Nanobody mutants against a LytTr DNA-binding domain-containing protein from Eubacterium aggregans

Target sequence: MFITAFTQYMRMALDIHAFGFLDKPIDQKAIDDIMSDFLHYQEAQGGEALPFKTKDGLRMIYPKDILYFERQHRAIHLVMSAERFWINTPTLSAVMDQMADHDFYQIHRSYIISLKHIVRIQRETVLLENGASLPLAKGRAAEFRQVYMGQMEKRW

Starting nanobody, numbered sequentially along the chain as the target is: QVQLQESGGGLVQAGGSLRLSCAASGRTSDIFKMGWFRQAPGKEREFVATVRLSDDSTVYADFVKGRFTLSRDNAKNMVYLQMNSLKPEDTAVYYCGARALIETEDELYVPVYWGQGTQVTVSS

Predicted starting complex, target first:
Amino acid sequence: MFITAFTQYMRMALDIHAFGFLDKPIDQKAIDDIMSDFLHYQEAQGGEALPFKTKDGLRMIYPKDILYFERQHRAIHLVMSAERFWINTPTLSAVMDQMADHDFYQIHRSYIISLKHIVRIQRETVLLENGASLPLAKGRAAEFRQVYMGQMEKRW
Amino acid sequence: QVQLQESGGGLVQAGGSLRLSCAASGRTSDIFKMGWFRQAPGKEREFVATVRLSDDSTVYADFVKGRFTLSRDNAKNMVYLQMNSLKPEDTAVYYCGARALIETEDELYVPVYWGQGTQVTVSS
Repeated sequence: MFITAFTQYMRMALDIHAFGFLDKPIDQKAIDDIMSDFLHYQEAQGGEALPFKTKDGLRMIYPKDILYFERQHRAIHLVMSAERFWINTPTLSAVMDQMADHDFYQIHRSYIISLKHIVRIQRETVLLENGASLPLAKGRAAEFRQVYMGQMEKRW
Repeated sequence: QVQLQESGGGLVQAGGSLRLSCAASGRTSDIFKMGWFRQAPGKEREFVATVRLSDDSTVYADFVKGRFTLSRDNAKNMVYLQMNSLKPEDTAVYYCGARALIETEDELYVPVYWGQGTQVTVSS
């Protein structure tokens, strides 16, 4: 269990709890329940999941299932193979901070992709496993290729 | 472009040994990593061992460390898995895998190739 994932979960869960019930104080039982849910989720799913605030509440998402993040106007989409949804994270910089240990890279001003779902890197685009072709910023291409090749050396 | 052929599987009693072999053919010069995976009935394919071809560094799954040894023969494009102290839970189809790195002027990609698999059955 990574300290960062736990801290993010606790912060988001306590924020939702505080904003969602202003007529109840946060007590030890509420804290214990939040902790128990986090530990159970991490253990039952066999890996680290990260929290994201959405319009429908807190969602726990495994980084391995995320294909990319896309900024449109003032909001950010989290995109997976079967679904996409808006998250309350304010900037792509904040997304990169949250995903720092999970093999993500910002390939364009508007796109952060998973390094684990790339089919092909081309001159101006990156092709992902779901068929998406995302723009690759010219000034980032050389570093991106080196980062990607380094990740291929580490994983199978 | 790359073909992988496994051999050496079979039936063996618990405590016994088997040696699996994987022969790579075709455009093998782009291969930078080879390894072994296994899949038991009703389970997902799981990592067993891998070797990086540039320096022969190896990685083993925790469950097989100490019992299995990966080696290779560069001259023959062969990778071997020596399996000792076999247990009934080692029963699975064992697959050889290879990763290639293909870089052209315009593209970079890393395809994965798999063999057809070889059955290992360990009786109690």

All structures and outcomes here come from computation, and no affinity has been measured.

The predicted binding outcome for Y109→N, compared with the template (the best design so far), is a large loss. In CDR3, Y109 lies against target R120, and with asparagine there the complex has no reliable model. A small amide probably cannot replace the broad ring that rests on the arginine.

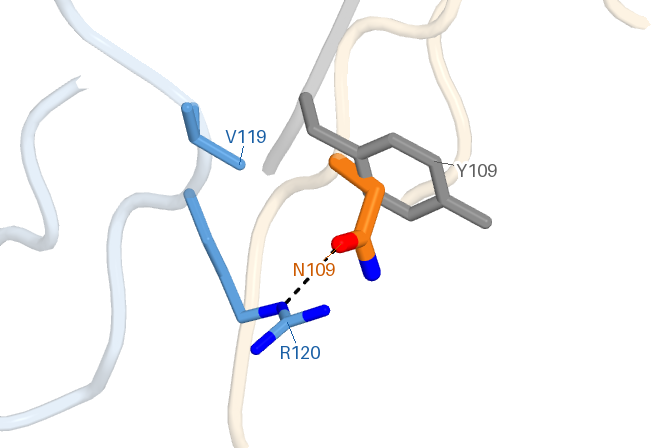
Y109→N near target V119 and R120, with the old side chain in gray, the new one in orange and target residues in blue. The close-ups each come from a single predicted structure, whose polar contacts are dashed; the discussion ignores those that don't recur across predictions.

The modelled affinity of the G97→K mutant comes out even with the template. This CDR3 glycine hardly reaches target W156, whereas lysine hydrogen-bonds to its backbone. Binder F47 and V59 gain packing on W156 and L101 on target M149, but binder K33 and R99 lose theirs on W156, so the changes may cancel.

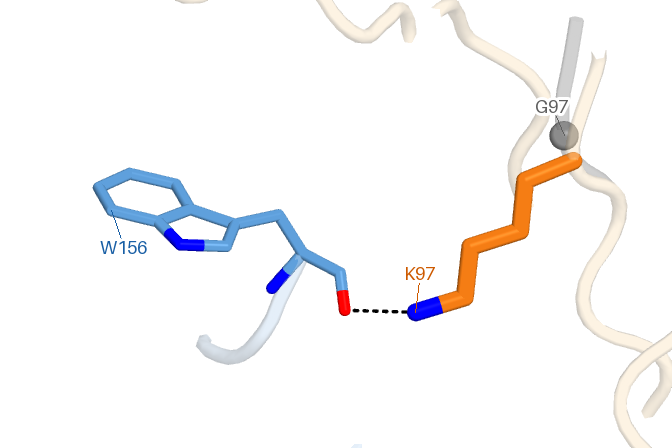
G97→K beside target W156.

For K33→F + R99→Y, the expected consequence is greatly weakened binding. K33 in CDR1 and R99 in CDR3 both pack on target W156, and they hydrogen-bond to the backbone of R155 and W156 respectively. The mutant yields no dependable pose. Aromatic rings may be poor stand-ins for these flexible, positive side chains, though the two mutations cannot be judged separately.

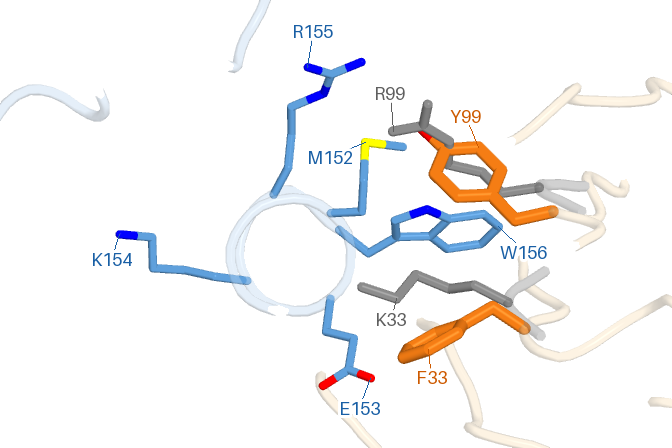
K33→F + R99→Y with target M152 through W156.

The computed outcome for L101→Y + E107→K, both in CDR3, is a large loss. L101 only grazes target M149, while E107 packs on R120 and Q122 and forms a salt bridge with R120. The mutant cannot be placed with confidence. Repulsion between lysine and arginine is a plausible cause, but the tyrosine may contribute.

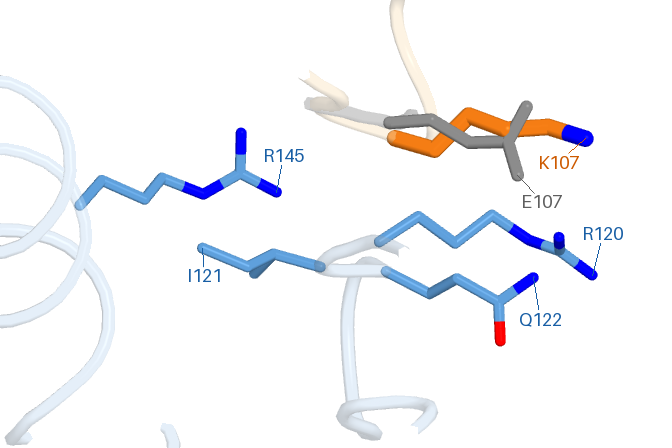
E107→K near target R120, I121, Q122 and R145.

The R52→H mutant comes out level in predicted affinity. The CDR2 salt bridge to target E153 gives way to a hydrogen bond and packing with the same glutamate, and binder L101 gains contact with target M149. A polar contact seems to serve about as well as the charge pair. The template keeps R52.

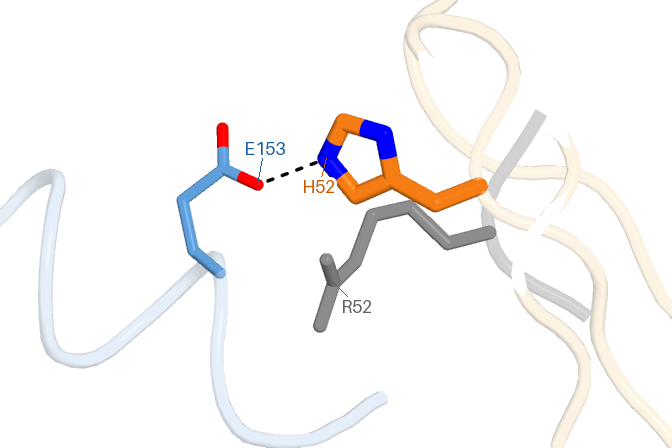
R52→H beside target E153.

Y109→H is expected to weaken binding. Histidine still packs on target R120, and binder K33 and L101 pick up contacts with target E153 and M149 respectively. The contacts do not explain the drop, although the smaller ring may cover the arginine less well.

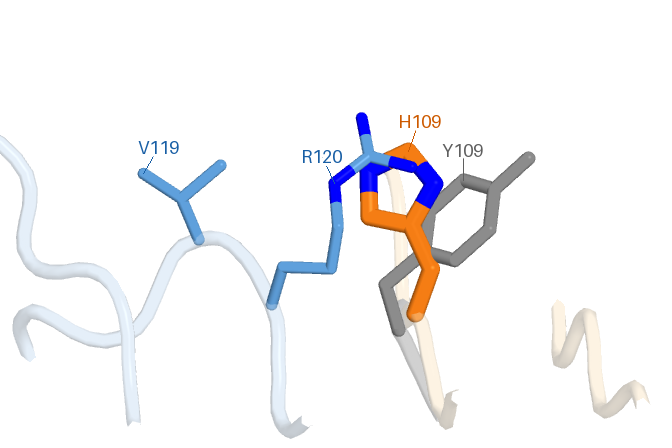
Y109→H near target V119 and R120.

For G97→K + D106→K, the modelled outcome is a wash. K97 again bonds to the backbone of target W156, which gains packing from binder F47 and V59 and loses it from K33. At CDR3 position 106, the salt bridge with target R123 is replaced by a hydrogen bond between the two backbones. Since G97→K alone is also neutral, this salt bridge appears dispensable.

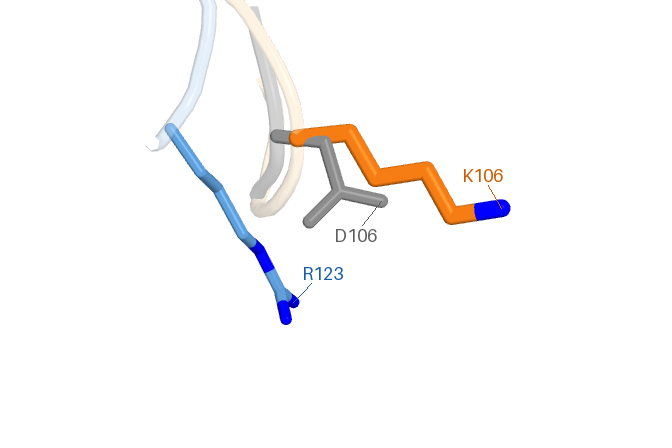
D106→K beside target R123.

The computed affinity of the Y109→V mutant falls behind the template. Valine keeps contact with target R120, while binder R99 and L101 add packing on target M152 and M149 respectively. With asparagine, histidine and valine all faring worse, the likely preference is for tyrosine's large, flat surface.

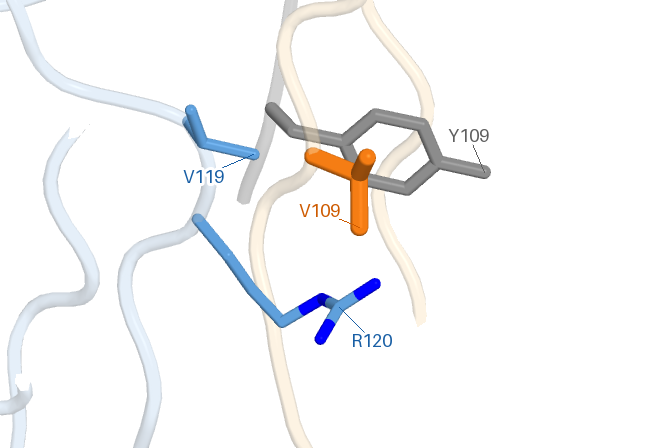
Y109→V near target V119 and R120.

The predicted consequence of L108→I + V110→L is much weaker binding. In CDR3, L108 makes a backbone hydrogen bond with target I121 and packs among I121, R145, Y148 and M149, while V110 rests on Y148 and M152. No trustworthy pose emerges for the mutant. Both mutations preserve hydrophobicity, which suggests that shape matters at one or both sites.

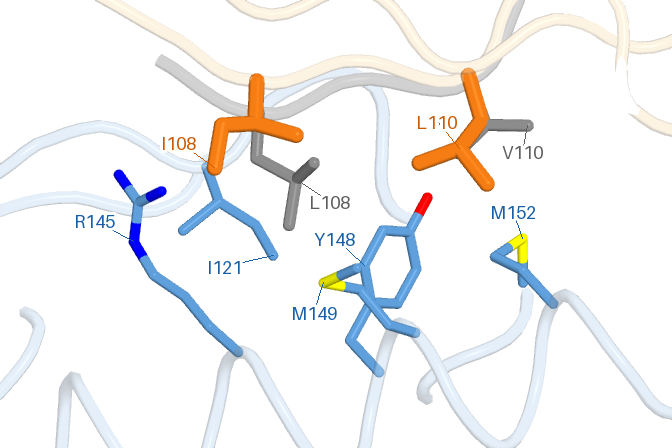
L108→I + V110→L, laid onto the earlier design's pose, with target I121, R145, Y148, M149 and M152.

The modelled outcome for T50→F is a gain. In CDR2, threonine packs only on target W156, but phenylalanine also reaches R155, probably because its ring offers more surface to these large side chains. Elsewhere, binder R99, L101 and Y109 gain packing on target M152, M149 and V119 respectively, while L108 loses R145 and V110 loses M152. This mutant becomes the template.

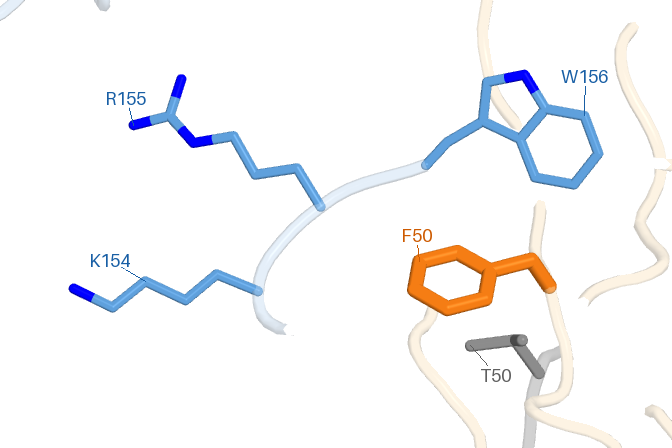
T50→F near target K154, R155 and W156.

The R52→W + L101→F mutant comes out behind in predicted affinity. Tryptophan packs on target E153 and K154 but gives up arginine's salt bridge and hydrogen bond to E153. F101 touches target M149 as leucine does, and binder F32 loses contact with target M152. The missing polar contacts, which histidine partly preserves, may be the cost, though this pair does not isolate them.

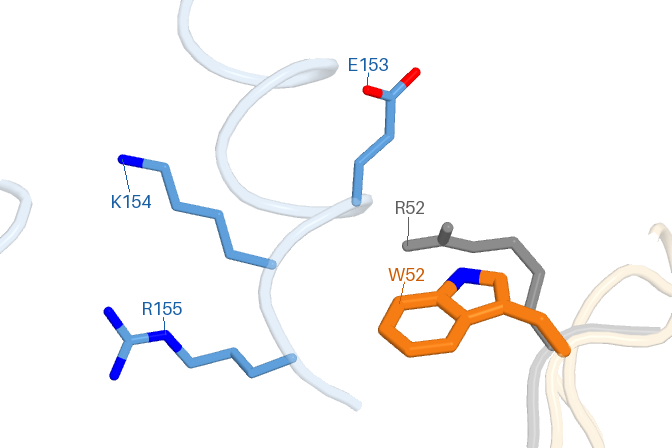
R52→W near target E153, K154 and R155.

F50→W + L108→V is expected to leave binding about unchanged. W50 extends its packing to target K154. V108 keeps the backbone bond to target I121 but packs on R145 in place of I121 and Y148. Each mutation could be neutral, or one could offset the other, and neither is carried forward.

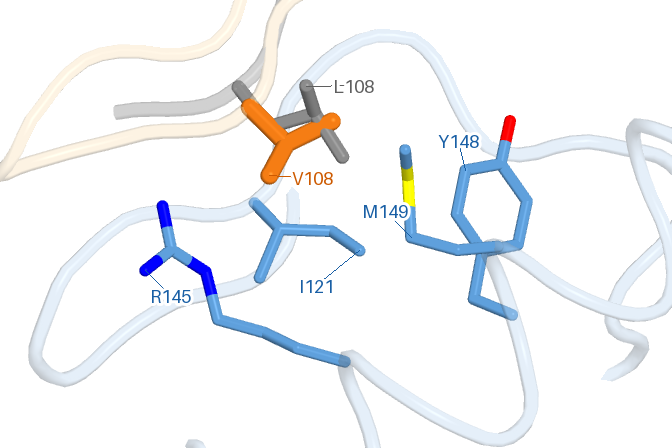
L108→V among target I121, R145, Y148 and M149.

The computed outcome for R99→G is a large loss. In the template, R99 packs on target M152 and W156 and hydrogen-bonds to the W156 backbone. Without it, no convincing pose is found. Arginine appears to help seat this end of the target, and glycine may also loosen CDR3.

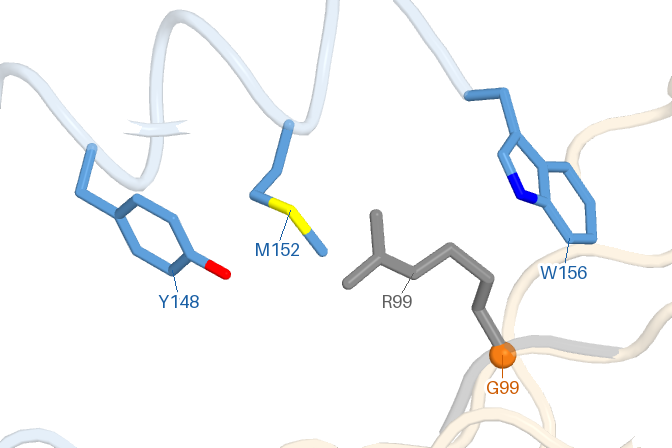
R99→G, laid onto the earlier design's pose, with target Y148, M152 and W156.

The predicted affinity of the G35→F + R99→V mutant comes out far behind. In CDR1, F35 packs on target W156, which glycine scarcely meets, but V99 hardly contacts it and the pose shifts. Binder K33 loses its packing on W156, E107 its hydrogen bond to target Q122, and Y109 its contact with V119, although L108 and V110 regain packing. The result fits a need for R99, but crowding by F35 is also possible.

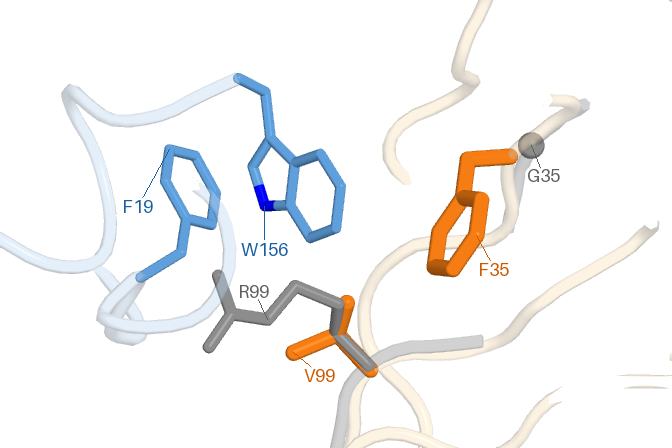
G35→F + R99→V near target F19 and W156, with the old binder laid onto the new pose.

For G97→N + D106→F, the modelled consequence is weakened binding. N97 packs on target W156, while binder R99 loses its hydrogen bond to that residue's backbone. F106 gives up the salt bridge with target R123 and only brushes I121, Q122 and R123. Either mutation could be responsible.

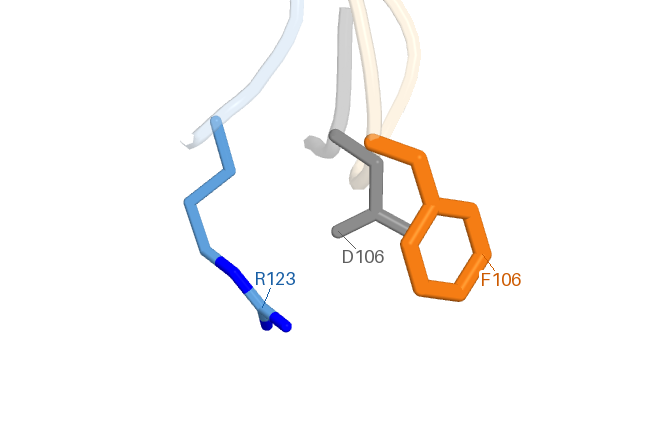
D106→F beside target R123.

The predicted outcome for D106→S is a wash. Serine likewise loses the salt bridge and makes only glancing contact with target I121, Q122 and R123. This single mutation suggests that the charge pair adds little, and that its loss alone does not explain the preceding mutant. The template retains D106.

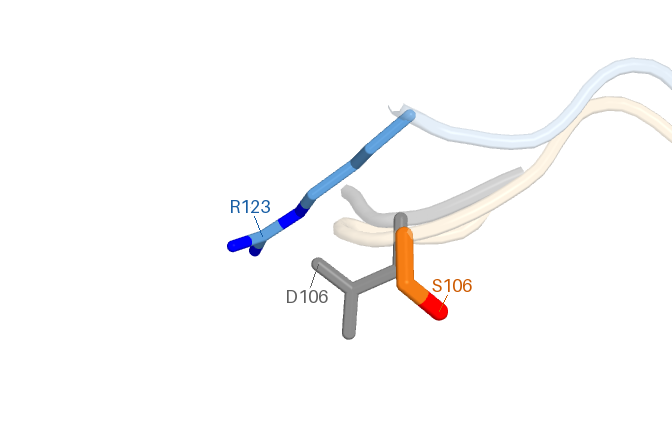
D106→S beside target R123.

The E103→M + E107→D mutant comes out ahead in computed affinity. In this template, CDR3 residue E103 has no stable target contact, whereas methionine packs on M149. The shorter D107 keeps the salt bridge and packing with target R120 but lets go of Q122. Binder L108 and V110 regain target R145 and M152, while L101 and Y109 lose M149 and V119. The new nonpolar contact may help, but the credit belongs to the pair, and both mutations enter the template.

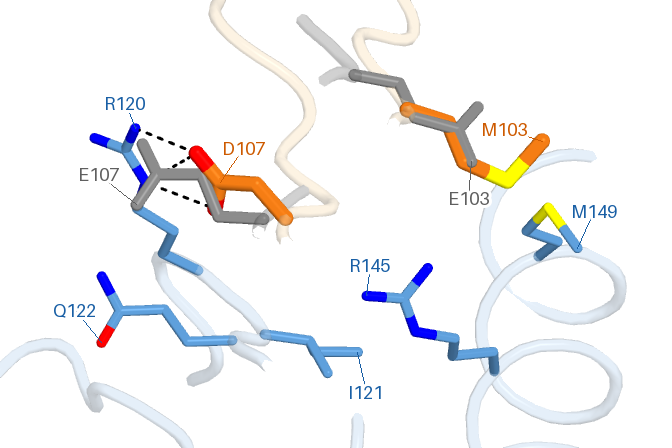
E103→M + E107→D with target R120, I121, Q122, R145 and M149.

L101→F is predicted to strengthen binding. Leucine now has little contact with target M149, but phenylalanine packs on both M149 and M152, and methionines make good partners for aromatic rings. The gain comes even though binder R99 loses its hydrogen bond to the backbone of target W156. The earlier loss with R52→W + L101→F may therefore stem from the tryptophan, although the templates differ. F101 is kept.

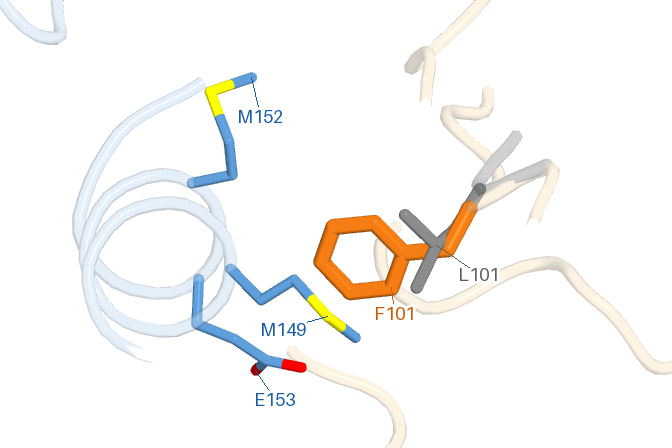
L101→F near target M149, M152 and E153.

The best design overall carries T50→F + L101→F + E103→M + E107→D and is predicted to bind far better than the starting nanobody, with a confidently modelled interface.

Final sequence: QVQLQESGGGLVQAGGSLRLSCAASGRTSDIFKMGWFRQAPGKEREFVAFVRLSDDSTVYADFVKGRFTLSRDNAKNMVYLQMNSLKPEDTAVYYCGARAFIMTEDDLYVPVYWGQGTQVTVSS

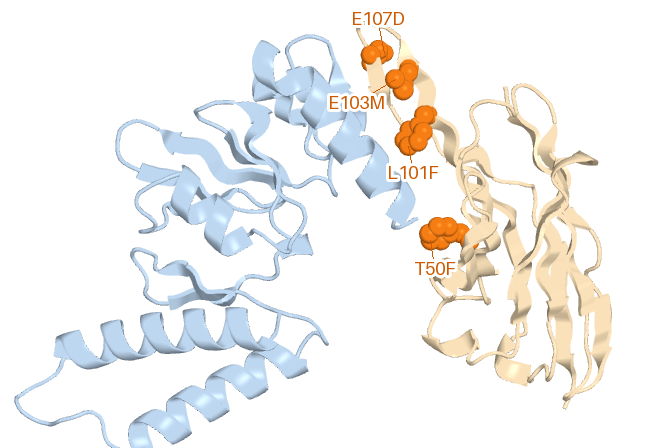
The final complex, with the target in pale blue, the binder in pale orange and the side chains that differ from the start as orange spheres.

The predictions favor a binder that covers the target's helical Y148, M149 and M152 with nonpolar side chains, here F32, F101, M103, L108 and V110. Target W156 is held by binder K33, F37, F50 and R99. An aromatic ring does better than threonine at 50, and every mutant lacking R99 does far worse. Along the target's R120 to Q122 strand, the favored arrangement is an acidic residue at binder position 107, a backbone hydrogen bond from L108 to I121, and tyrosine at 109.

There is more freedom at binder position 106, which accepts serine, at 97, which accepts lysine, and at 52, where histidine can replace arginine against target E153. The predictions argue against removing R99 or shrinking Y109. Reversing the charge at 107, placing tryptophan at 52 and reshaping 108 and 110 together also look unfavorable, though that evidence comes only from paired mutations.